# Side-chain replacements in a minibinder for a mycobacterial secreted protein

The target is a secreted protein from Mycobacteriaceae, or possibly one domain of it.

Target sequence: MRKVLSLGCAAVLAVGLAPATRAEPPPGAGAVDSYPIATGRYSSPGDFYWVFFKTPDGRSCGIGPNGGPIGCDAVPMDAPAGANQTVIEVGGVSASYRRAETASFTRDVDVLPQGYRLENWGSRCAVGYQGTVTCQGYGSHGFTISAVYGVLW

Starting binder sequence: DREELKRRLRKLVIDLLKGVLENRGVGAYKAVLRMYISNLQDKIDNISEDDPLYEDFKVYKEVLEELLEEA

Here is the predicted structure of the unmutated complex.
Amino acid sequence: MRKVLSLGCAAVLAVGLAPATRAEPPPGAGAVDSYPIATGRYSSPGDFYWVFFKTPDGRSCGIGPNGGPIGCDAVPMDAPAGANQTVIEVGGVSASYRRAETASFTRDVDVLPQGYRLENWGSRCAVGYQGTVTCQGYGSHGFTISAVYGVLW
Amino acid sequence: DREELKRRLRKLVIDLLKGVLENRGVGAYKAVLRMYISNLQDKIDNISEDDPLYEDFKVYKEVLEELLEEA
């Protein structure tokens, strides 16, 4: 019996427990693409075609043209100690938390209101309920962060 | 002013791609610049010279080419 089936084992291991849940966007994350585009000032002198925004609770985020980078100068409370940025790097990799020396995504720009999105050359971010921000880049990679928790994919 | 726009764009690109250079190295940084240049050229080729974005895209491409050469 070659099914060893075994393997079923692997399935057991995986099932719903850890890997699939951690690798997948939370429910509602896919709604980003259905949010209407916000109007407002999301660039400033010197920001060319880069898009920046603040969340309603004061976090700062940005969407680079041409596929990124996309990120926020913020991490949720459950991020690793010392991290200060949530980012999707250009080049088709999963989102990550990292430590940066500069606030790369912080500009004097308008708040992105709850229920709206911004888009830049196919990359996009939206603000959901309670100030969560969800960003998605190329290759289906993205993140959702609040002040408290984050999910990276 | 074209030169002022270039200076601002240059700083913006360097600041935002600094993470690529520092965390993934100069080869990855150059690869991103080449990708940006290629994508931007495609946009330039597909818009009218009368489009208000045309000159801005040309300036952006010049900045990216300069950064690539310097890297």

The structures here are computed rather than measured, so every effect on binding drawn from them is a prediction.

## Positions on binder helices 3 and 1

In the computational model, does D56Y tighten or loosen the complex with the target?

Prediction: It loosens the complex, so the starting design remains the baseline, the best design so far on which each step builds. A small acid on helix 3 becomes a large aromatic residue. Neither design settles reliably on the target, so contacts cannot explain the difference.

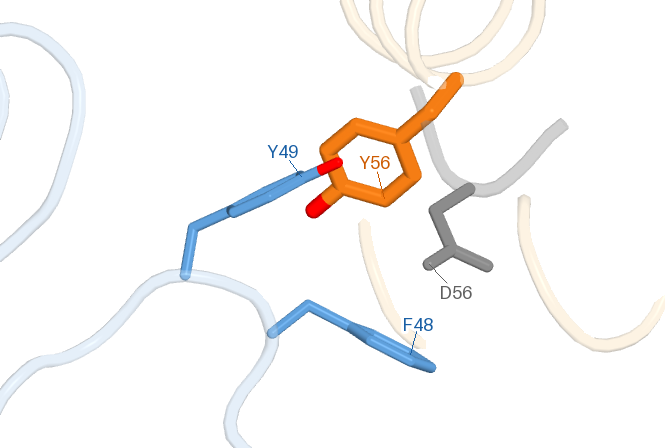
D56Y near target Phe48 and Tyr49, with the old side chain in gray, the new one in orange and target residues in blue. In every panel, a dashed line is a polar contact in that particular model; only those that persist from model to model count as bonds in the text.

Would the L5W variant bind the target more weakly than the baseline, or more strongly?

Prediction: Probably neither; the two are roughly equal. With leucine or the larger tryptophan at this helix 1 position, the binder's placement is uncertain. Leu5 stays.

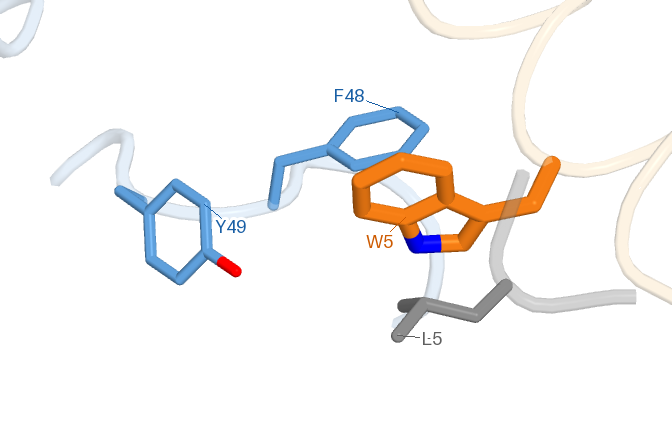
L5W near target Phe48 and Tyr49.

What does L12F do to target engagement?

Prediction: Probably stronger engagement, and L12F joins the baseline. The binder gains the well-defined placement it lacks with Leu12, and Phe12 on helix 1 rests against target Asp47, Phe48 and Trp50. A broad, flat ring plausibly fits this aromatic loop better than a branched leucine does.

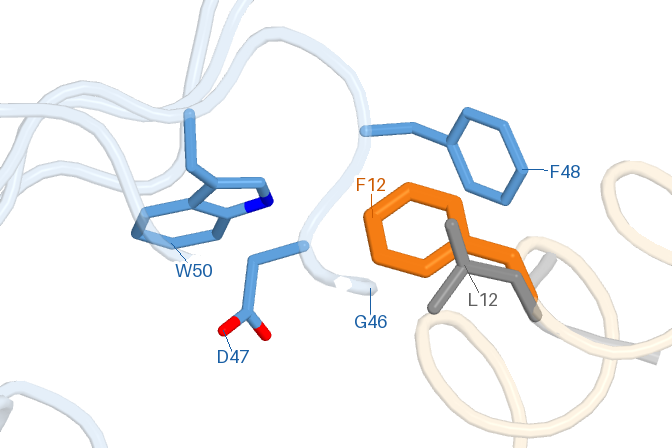
L12F near target Asp47, Phe48 and Trp50, with the old binder laid onto the new pose.

Is the Y60Q variant worth synthesizing if my goal is tighter binding?

Prediction: No, it probably binds far worse. Tyr60 on binder helix 3 lies against target Tyr49, and with glutamine the binder has no dependable placement. A flexible amide seems a poor substitute for the tyrosine ring.

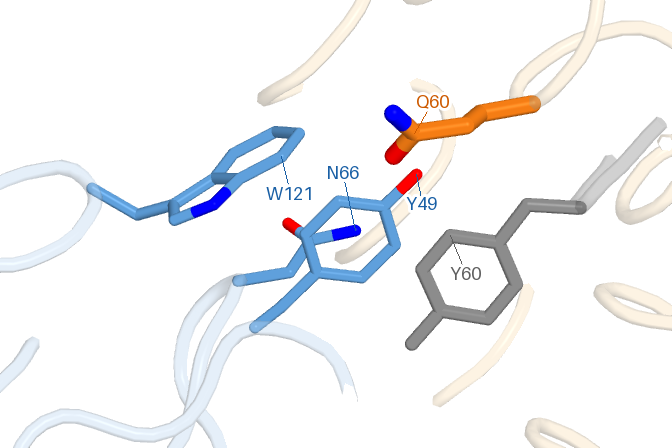
Y60Q near target Tyr49, Asn66 and Trp121.

Does Y60F tighten or loosen the modelled complex?

Prediction: It loosens the complex greatly, and Tyr60 stays. Phenylalanine retains the ring that meets target Tyr49, yet the placement becomes uncertain. This suggests that the hydroxyl matters, although the baseline shows no hydrogen bond from it to the target at this stage.

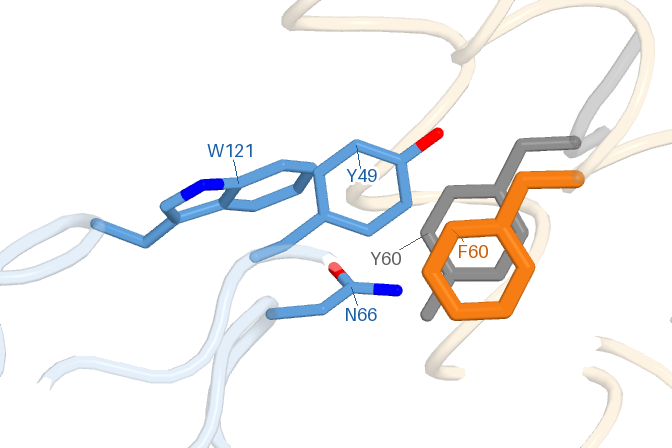
Y60F near target Tyr49, Asn66 and Trp121.

## Binder helix 2, facing target Asn66 and Trp121

Would the L40Y variant be a weaker or a stronger binder than the baseline?

Prediction: Much weaker, most likely. Binder Leu40 sits against target Trp121 and hydrogen-bonds through its backbone to target Asn66. With tyrosine no clear binding arrangement emerges, perhaps because the long, rigid ring does not fit the space that leucine fills.

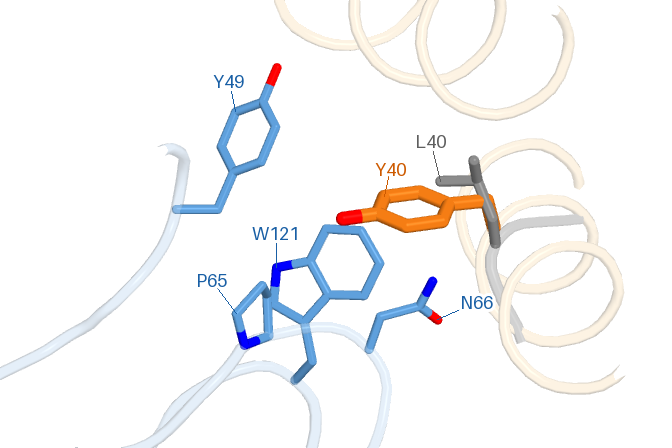
L40Y near target Asn66 and Trp121, with the variant laid onto the earlier design's pose.

What is the consequence of Y36R for target engagement?

Prediction: Probably weaker engagement. Binder Tyr36 contacts target Asn66 and Val90, hydrogen-bonds to the backbone of target Gly68, and uses its own backbone to bond to Asn66. Arginine leaves the placement unresolved; a long, charged side chain may be ill suited to these uncharged loop residues.

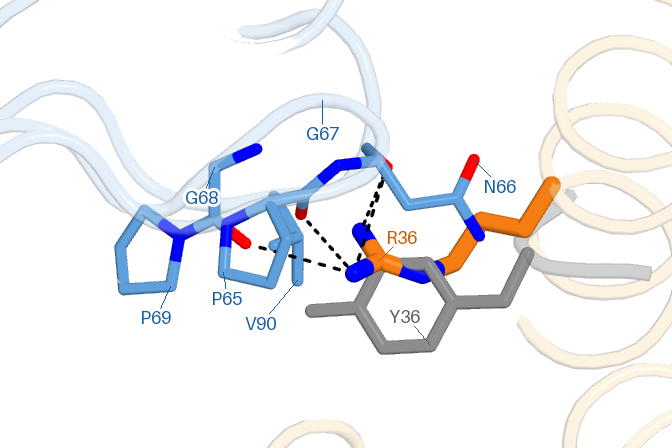
Y36R near target Asn66, Gly68 and Val90.

For tighter binding, is the K43I variant worth making?

Prediction: No, it probably binds far worse. Binder Lys43 lies against target Trp121, whereas the isoleucine variant finds no reliable position. Lysine can stretch its methylene groups along an indole ring and bring a positive charge near it, which the shorter, branched isoleucine presumably cannot match.

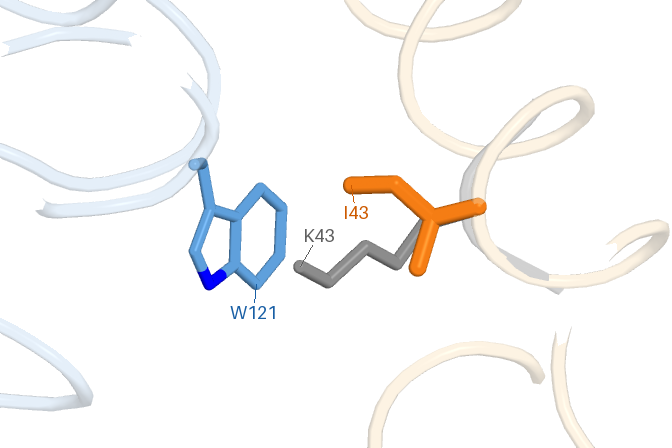
K43I near target Trp121.

In the model, does Y36Q make the complex tighter or looser?

Prediction: Much tighter, and the baseline becomes L12F/Y36Q. Binder Gln36 gives up tyrosine's contacts with target Gly68 and Val90. It still touches target Asn66 and bonds to it through its own backbone, and it adds a hydrogen bond to the backbone of Asn66.

Other contacts shift too. Binder Phe12 trades target Asp47 for Pro65, binder Met35 trades target Val90 for Tyr138, and binder Asn39 bonds to the side chain of Asn66 instead of its backbone. A neutral amide, smaller than tyrosine or arginine, may let the helix seat better on this loop.

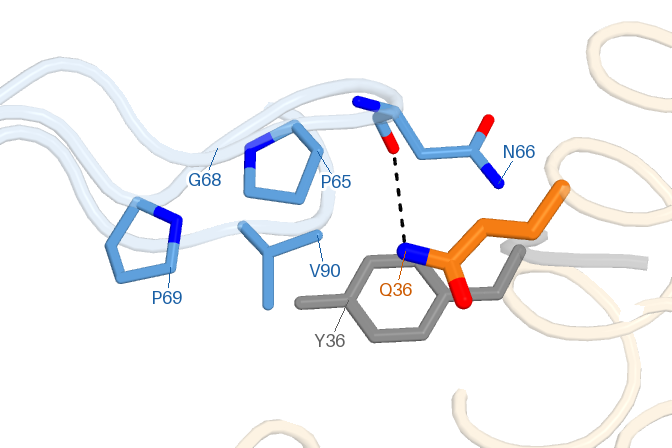
Y36Q near target Pro65, Asn66, Gly68 and Val90.

## The target loops around Tyr49 and Val90

Would the L9Y variant bind more weakly than the baseline, or more strongly?

Prediction: Probably neither, so Leu9 stays. Both side chains reach from helix 1 to target Phe48 and Tyr49, and tyrosine adds a hydrogen bond to Tyr49. However, binder Leu5 loses target Phe48 and binder Phe12 loses target Trp50, which may cancel the gain.

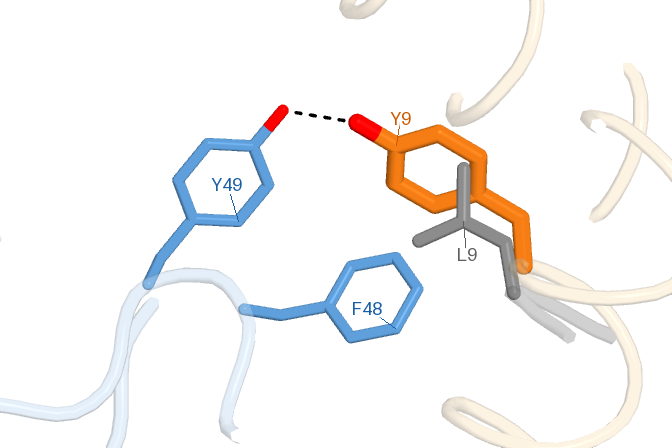
L9Y near target Phe48 and Tyr49.

How does R24K affect target engagement?

Prediction: Probably no change, and Arg24 stays. This helix 1 arginine hydrogen-bonds to the backbone of target Val90 and Gly91, while lysine reaches only Val90. Either positive donor appears adequate, so the bond to Gly91 may contribute little.

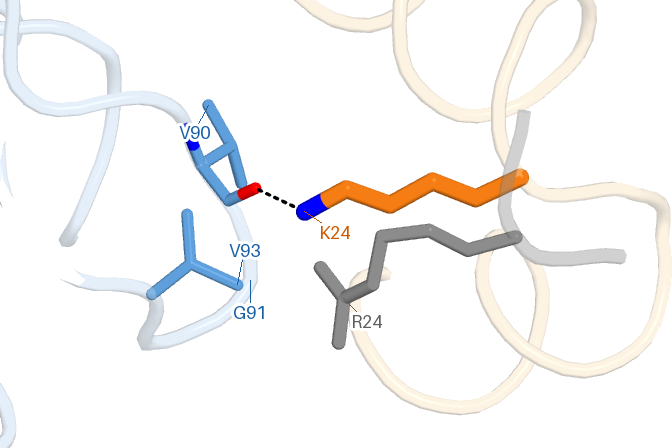
R24K near target Val90, Gly91 and Val93.

Should I synthesize the F57Q variant if I want tighter binding?

Prediction: No, it probably binds worse. Phe57 on binder helix 3 touches target Tyr49 and Trp121. Glutamine stays against Tyr49 and gains a backbone hydrogen bond to it, but no longer reaches Trp121. Binder Tyr60 also loses the hydrogen bond it makes to target Asn66 in this baseline. The phenyl ring likely helps by bridging the target's aromatic residues.

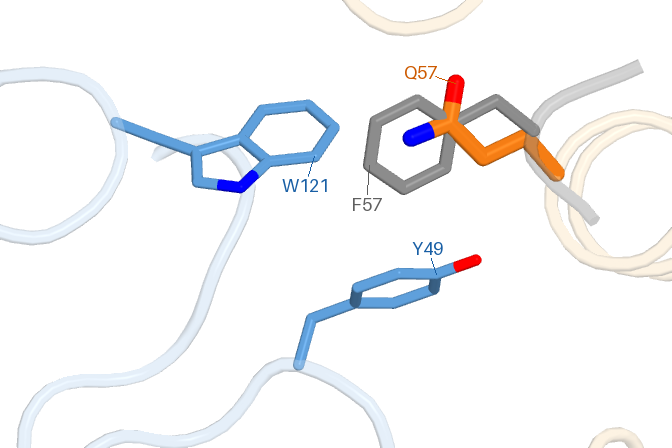
F57Q near target Tyr49 and Trp121.

Does V20A tighten or loosen the computed complex?

Prediction: It tightens the complex, and the baseline becomes L12F/V20A/Y36Q. Valine and alanine at this helix 1 position both only graze target Val90, but with alanine binder Leu16 gains contact with target Pro65. The small, helix-favoring residue may help the helix settle, though its own contacts do not explain the gain.

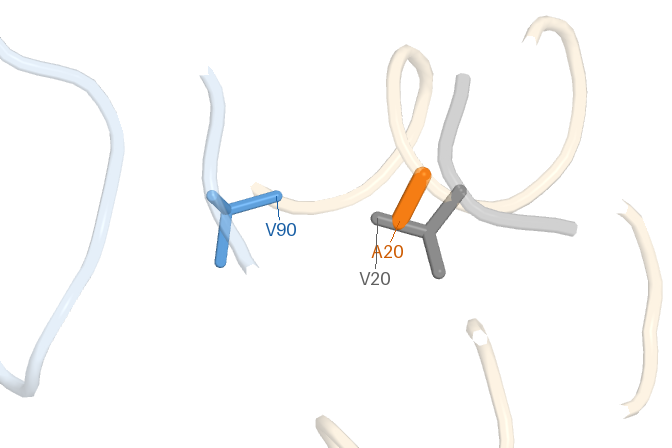
V20A near target Val90.

Would the R8I variant hold the target more weakly or more strongly than the baseline?

Prediction: More weakly, most likely. Isoleucine on helix 1 touches target Phe48 as arginine does, yet binder Tyr60 loses its hydrogen bond to target Asn66. The branched side chain may shift the binder enough to disturb another helix's contacts.

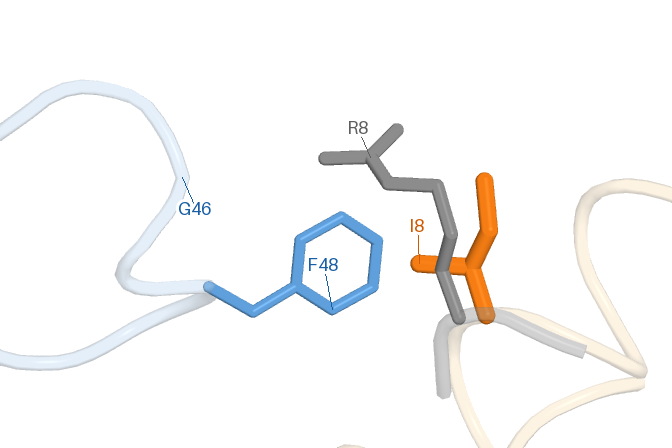
R8I near target Gly46 and Phe48.

What does R8K mean for target engagement?

Prediction: Probably no change, so Arg8 stays. Lysine preserves the contact with target Phe48, and nothing is lost elsewhere. Taken with R8I, this step suggests that the position prefers a long, flexible, positive side chain.

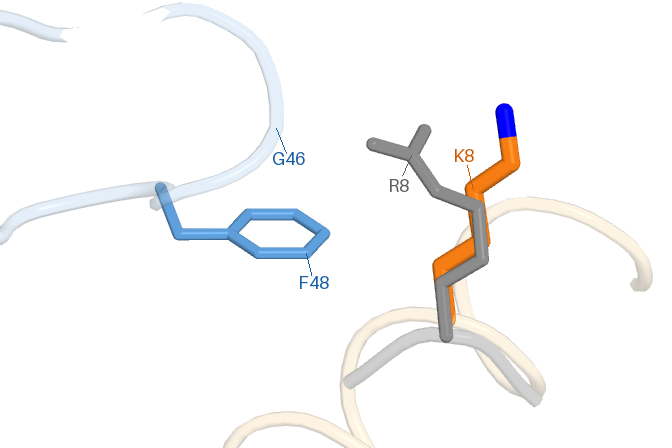
R8K near target Gly46 and Phe48.

## Binder helices 3 and 1, across the target's loops

Is the Y60M variant worth making in pursuit of tighter binding?

Prediction: No, it probably binds far worse. Binder Tyr60 now lies against target Tyr49 and Trp121 and hydrogen-bonds to target Asn66; methionine keeps only Tyr49. Binder Phe12 and Phe57 also lose Tyr49, and binder Asn39 loses its bond to Asn66.

A new salt bridge from binder Arg24 to target Glu89 and a hydrogen bond from binder Asp56 to Tyr49 apparently cannot compensate. Together with Y60Q and Y60F, this points to a need for both ring and hydroxyl.

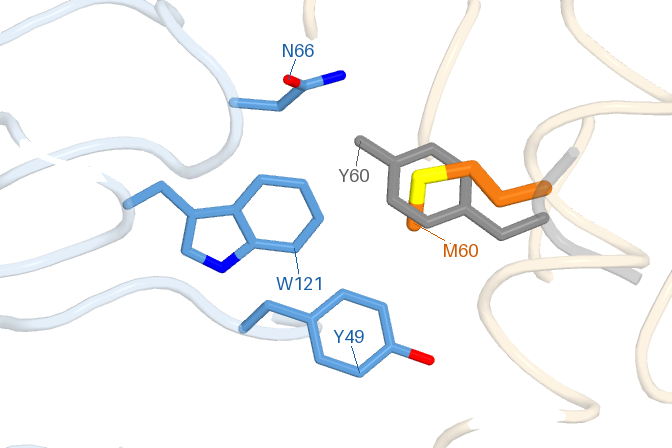
Y60M near target Tyr49, Asn66 and Trp121.

In the model, does F12L tighten or loosen the complex?

Prediction: It loosens the complex greatly, and Phe12 stays. The binder's ring nestles among target Phe48, Tyr49, Trp50 and Pro65, whereas leucine touches only target Asp47. Even with Gln36 and Ala20 present, the binder seems to depend on this aromatic anchor.

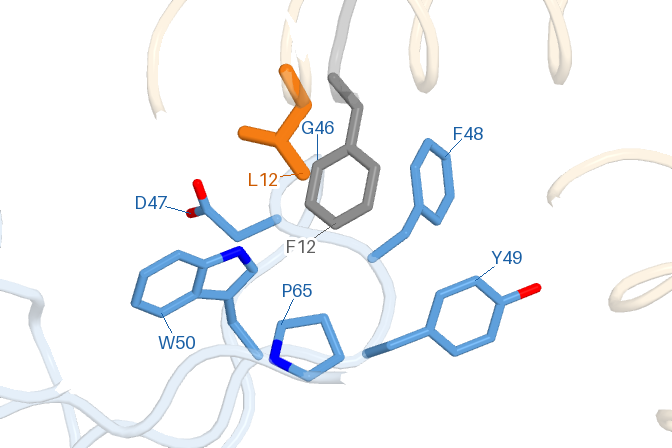
F12L near target Asp47, Phe48, Tyr49, Trp50 and Pro65.

Would the N23H variant be weaker or stronger than the baseline?

Prediction: Probably about equal, so Asn23 stays. This helix 1 asparagine just brushes target Glu89, while histidine forms a hydrogen bond to it. The bond may be worth little more than those the same groups would make with water.

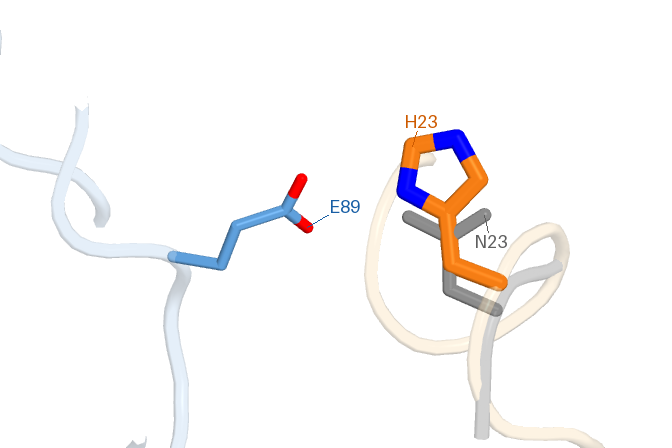
N23H near target Glu89.

With Ala20 now in the baseline, what does F57Q do to target engagement?

Prediction: Probably weaker engagement, as before. Binder Phe57 contacts target Tyr49 and Trp121, while glutamine only skims Tyr49, and binder Tyr60 again loses its hydrogen bond to target Asn66. The repeated loss suggests that Phe57 also helps hold Tyr60 in position.

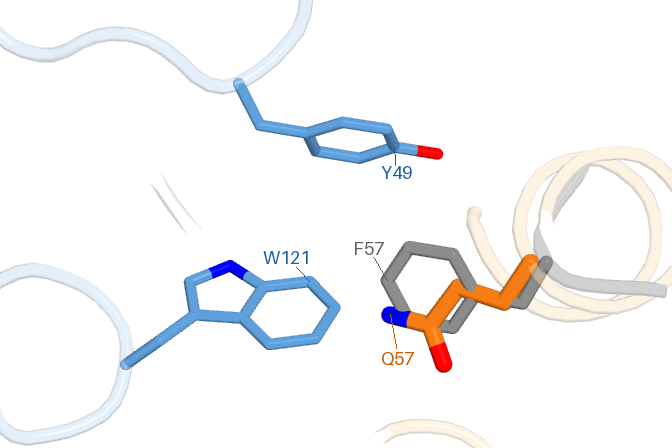
F57Q near target Tyr49 and Trp121.

## The whole interface

The best design overall is L12F/V20A/Y36Q. It is predicted to bind far better than the starting design, and its modelled interface is well defined.

Final binder sequence: DREELKRRLRKFVIDLLKGALENRGVGAYKAVLRMQISNLQDKIDNISEDDPLYEDFKVYKEVLEELLEEA

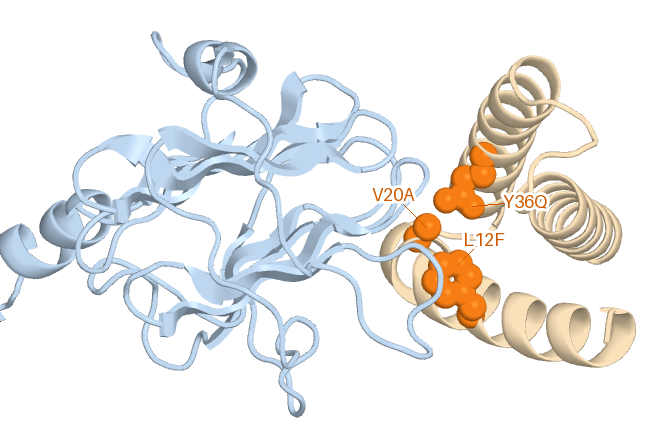
The final complex, with the target in pale blue, the binder in pale orange and the side chains of L12F/V20A/Y36Q as orange spheres.

What does this target want from a binder?

The predictions favor aromatic side chains against the target's aromatic loop residues. Binder Phe12 covers target Phe48, Tyr49, Trp50 and Pro65, while binder Phe57 and Tyr60 span target Tyr49 and Trp121. Binder Leu40 and Lys43 also lie against Trp121, and neither tolerates the replacement tried.

At target Asn66, they favor neutral hydrogen-bonding groups, supplied by binder Gln36, Asn39 and the Tyr60 hydroxyl. Nonpolar contacts surround this center: binder Leu5 and Leu9 meet target Phe48, binder Leu16 meets target Trp50, Pro65 and Pro69, binder Leu17 and Val32 meet target Val90, and binder Met35 meets target Tyr138.

Elsewhere on the binder, alanine is preferred to valine at position 20, and arginine or lysine serves at 8 and 24. Extra hydrogen bonds from positions 9 and 23 bring no predicted gain. The predictions argue against removing the rings at 12 and 57, replacing Tyr60 even with phenylalanine, and placing tyrosine at 40 or 56, tyrosine or arginine at 36, or isoleucine at 8 or 43.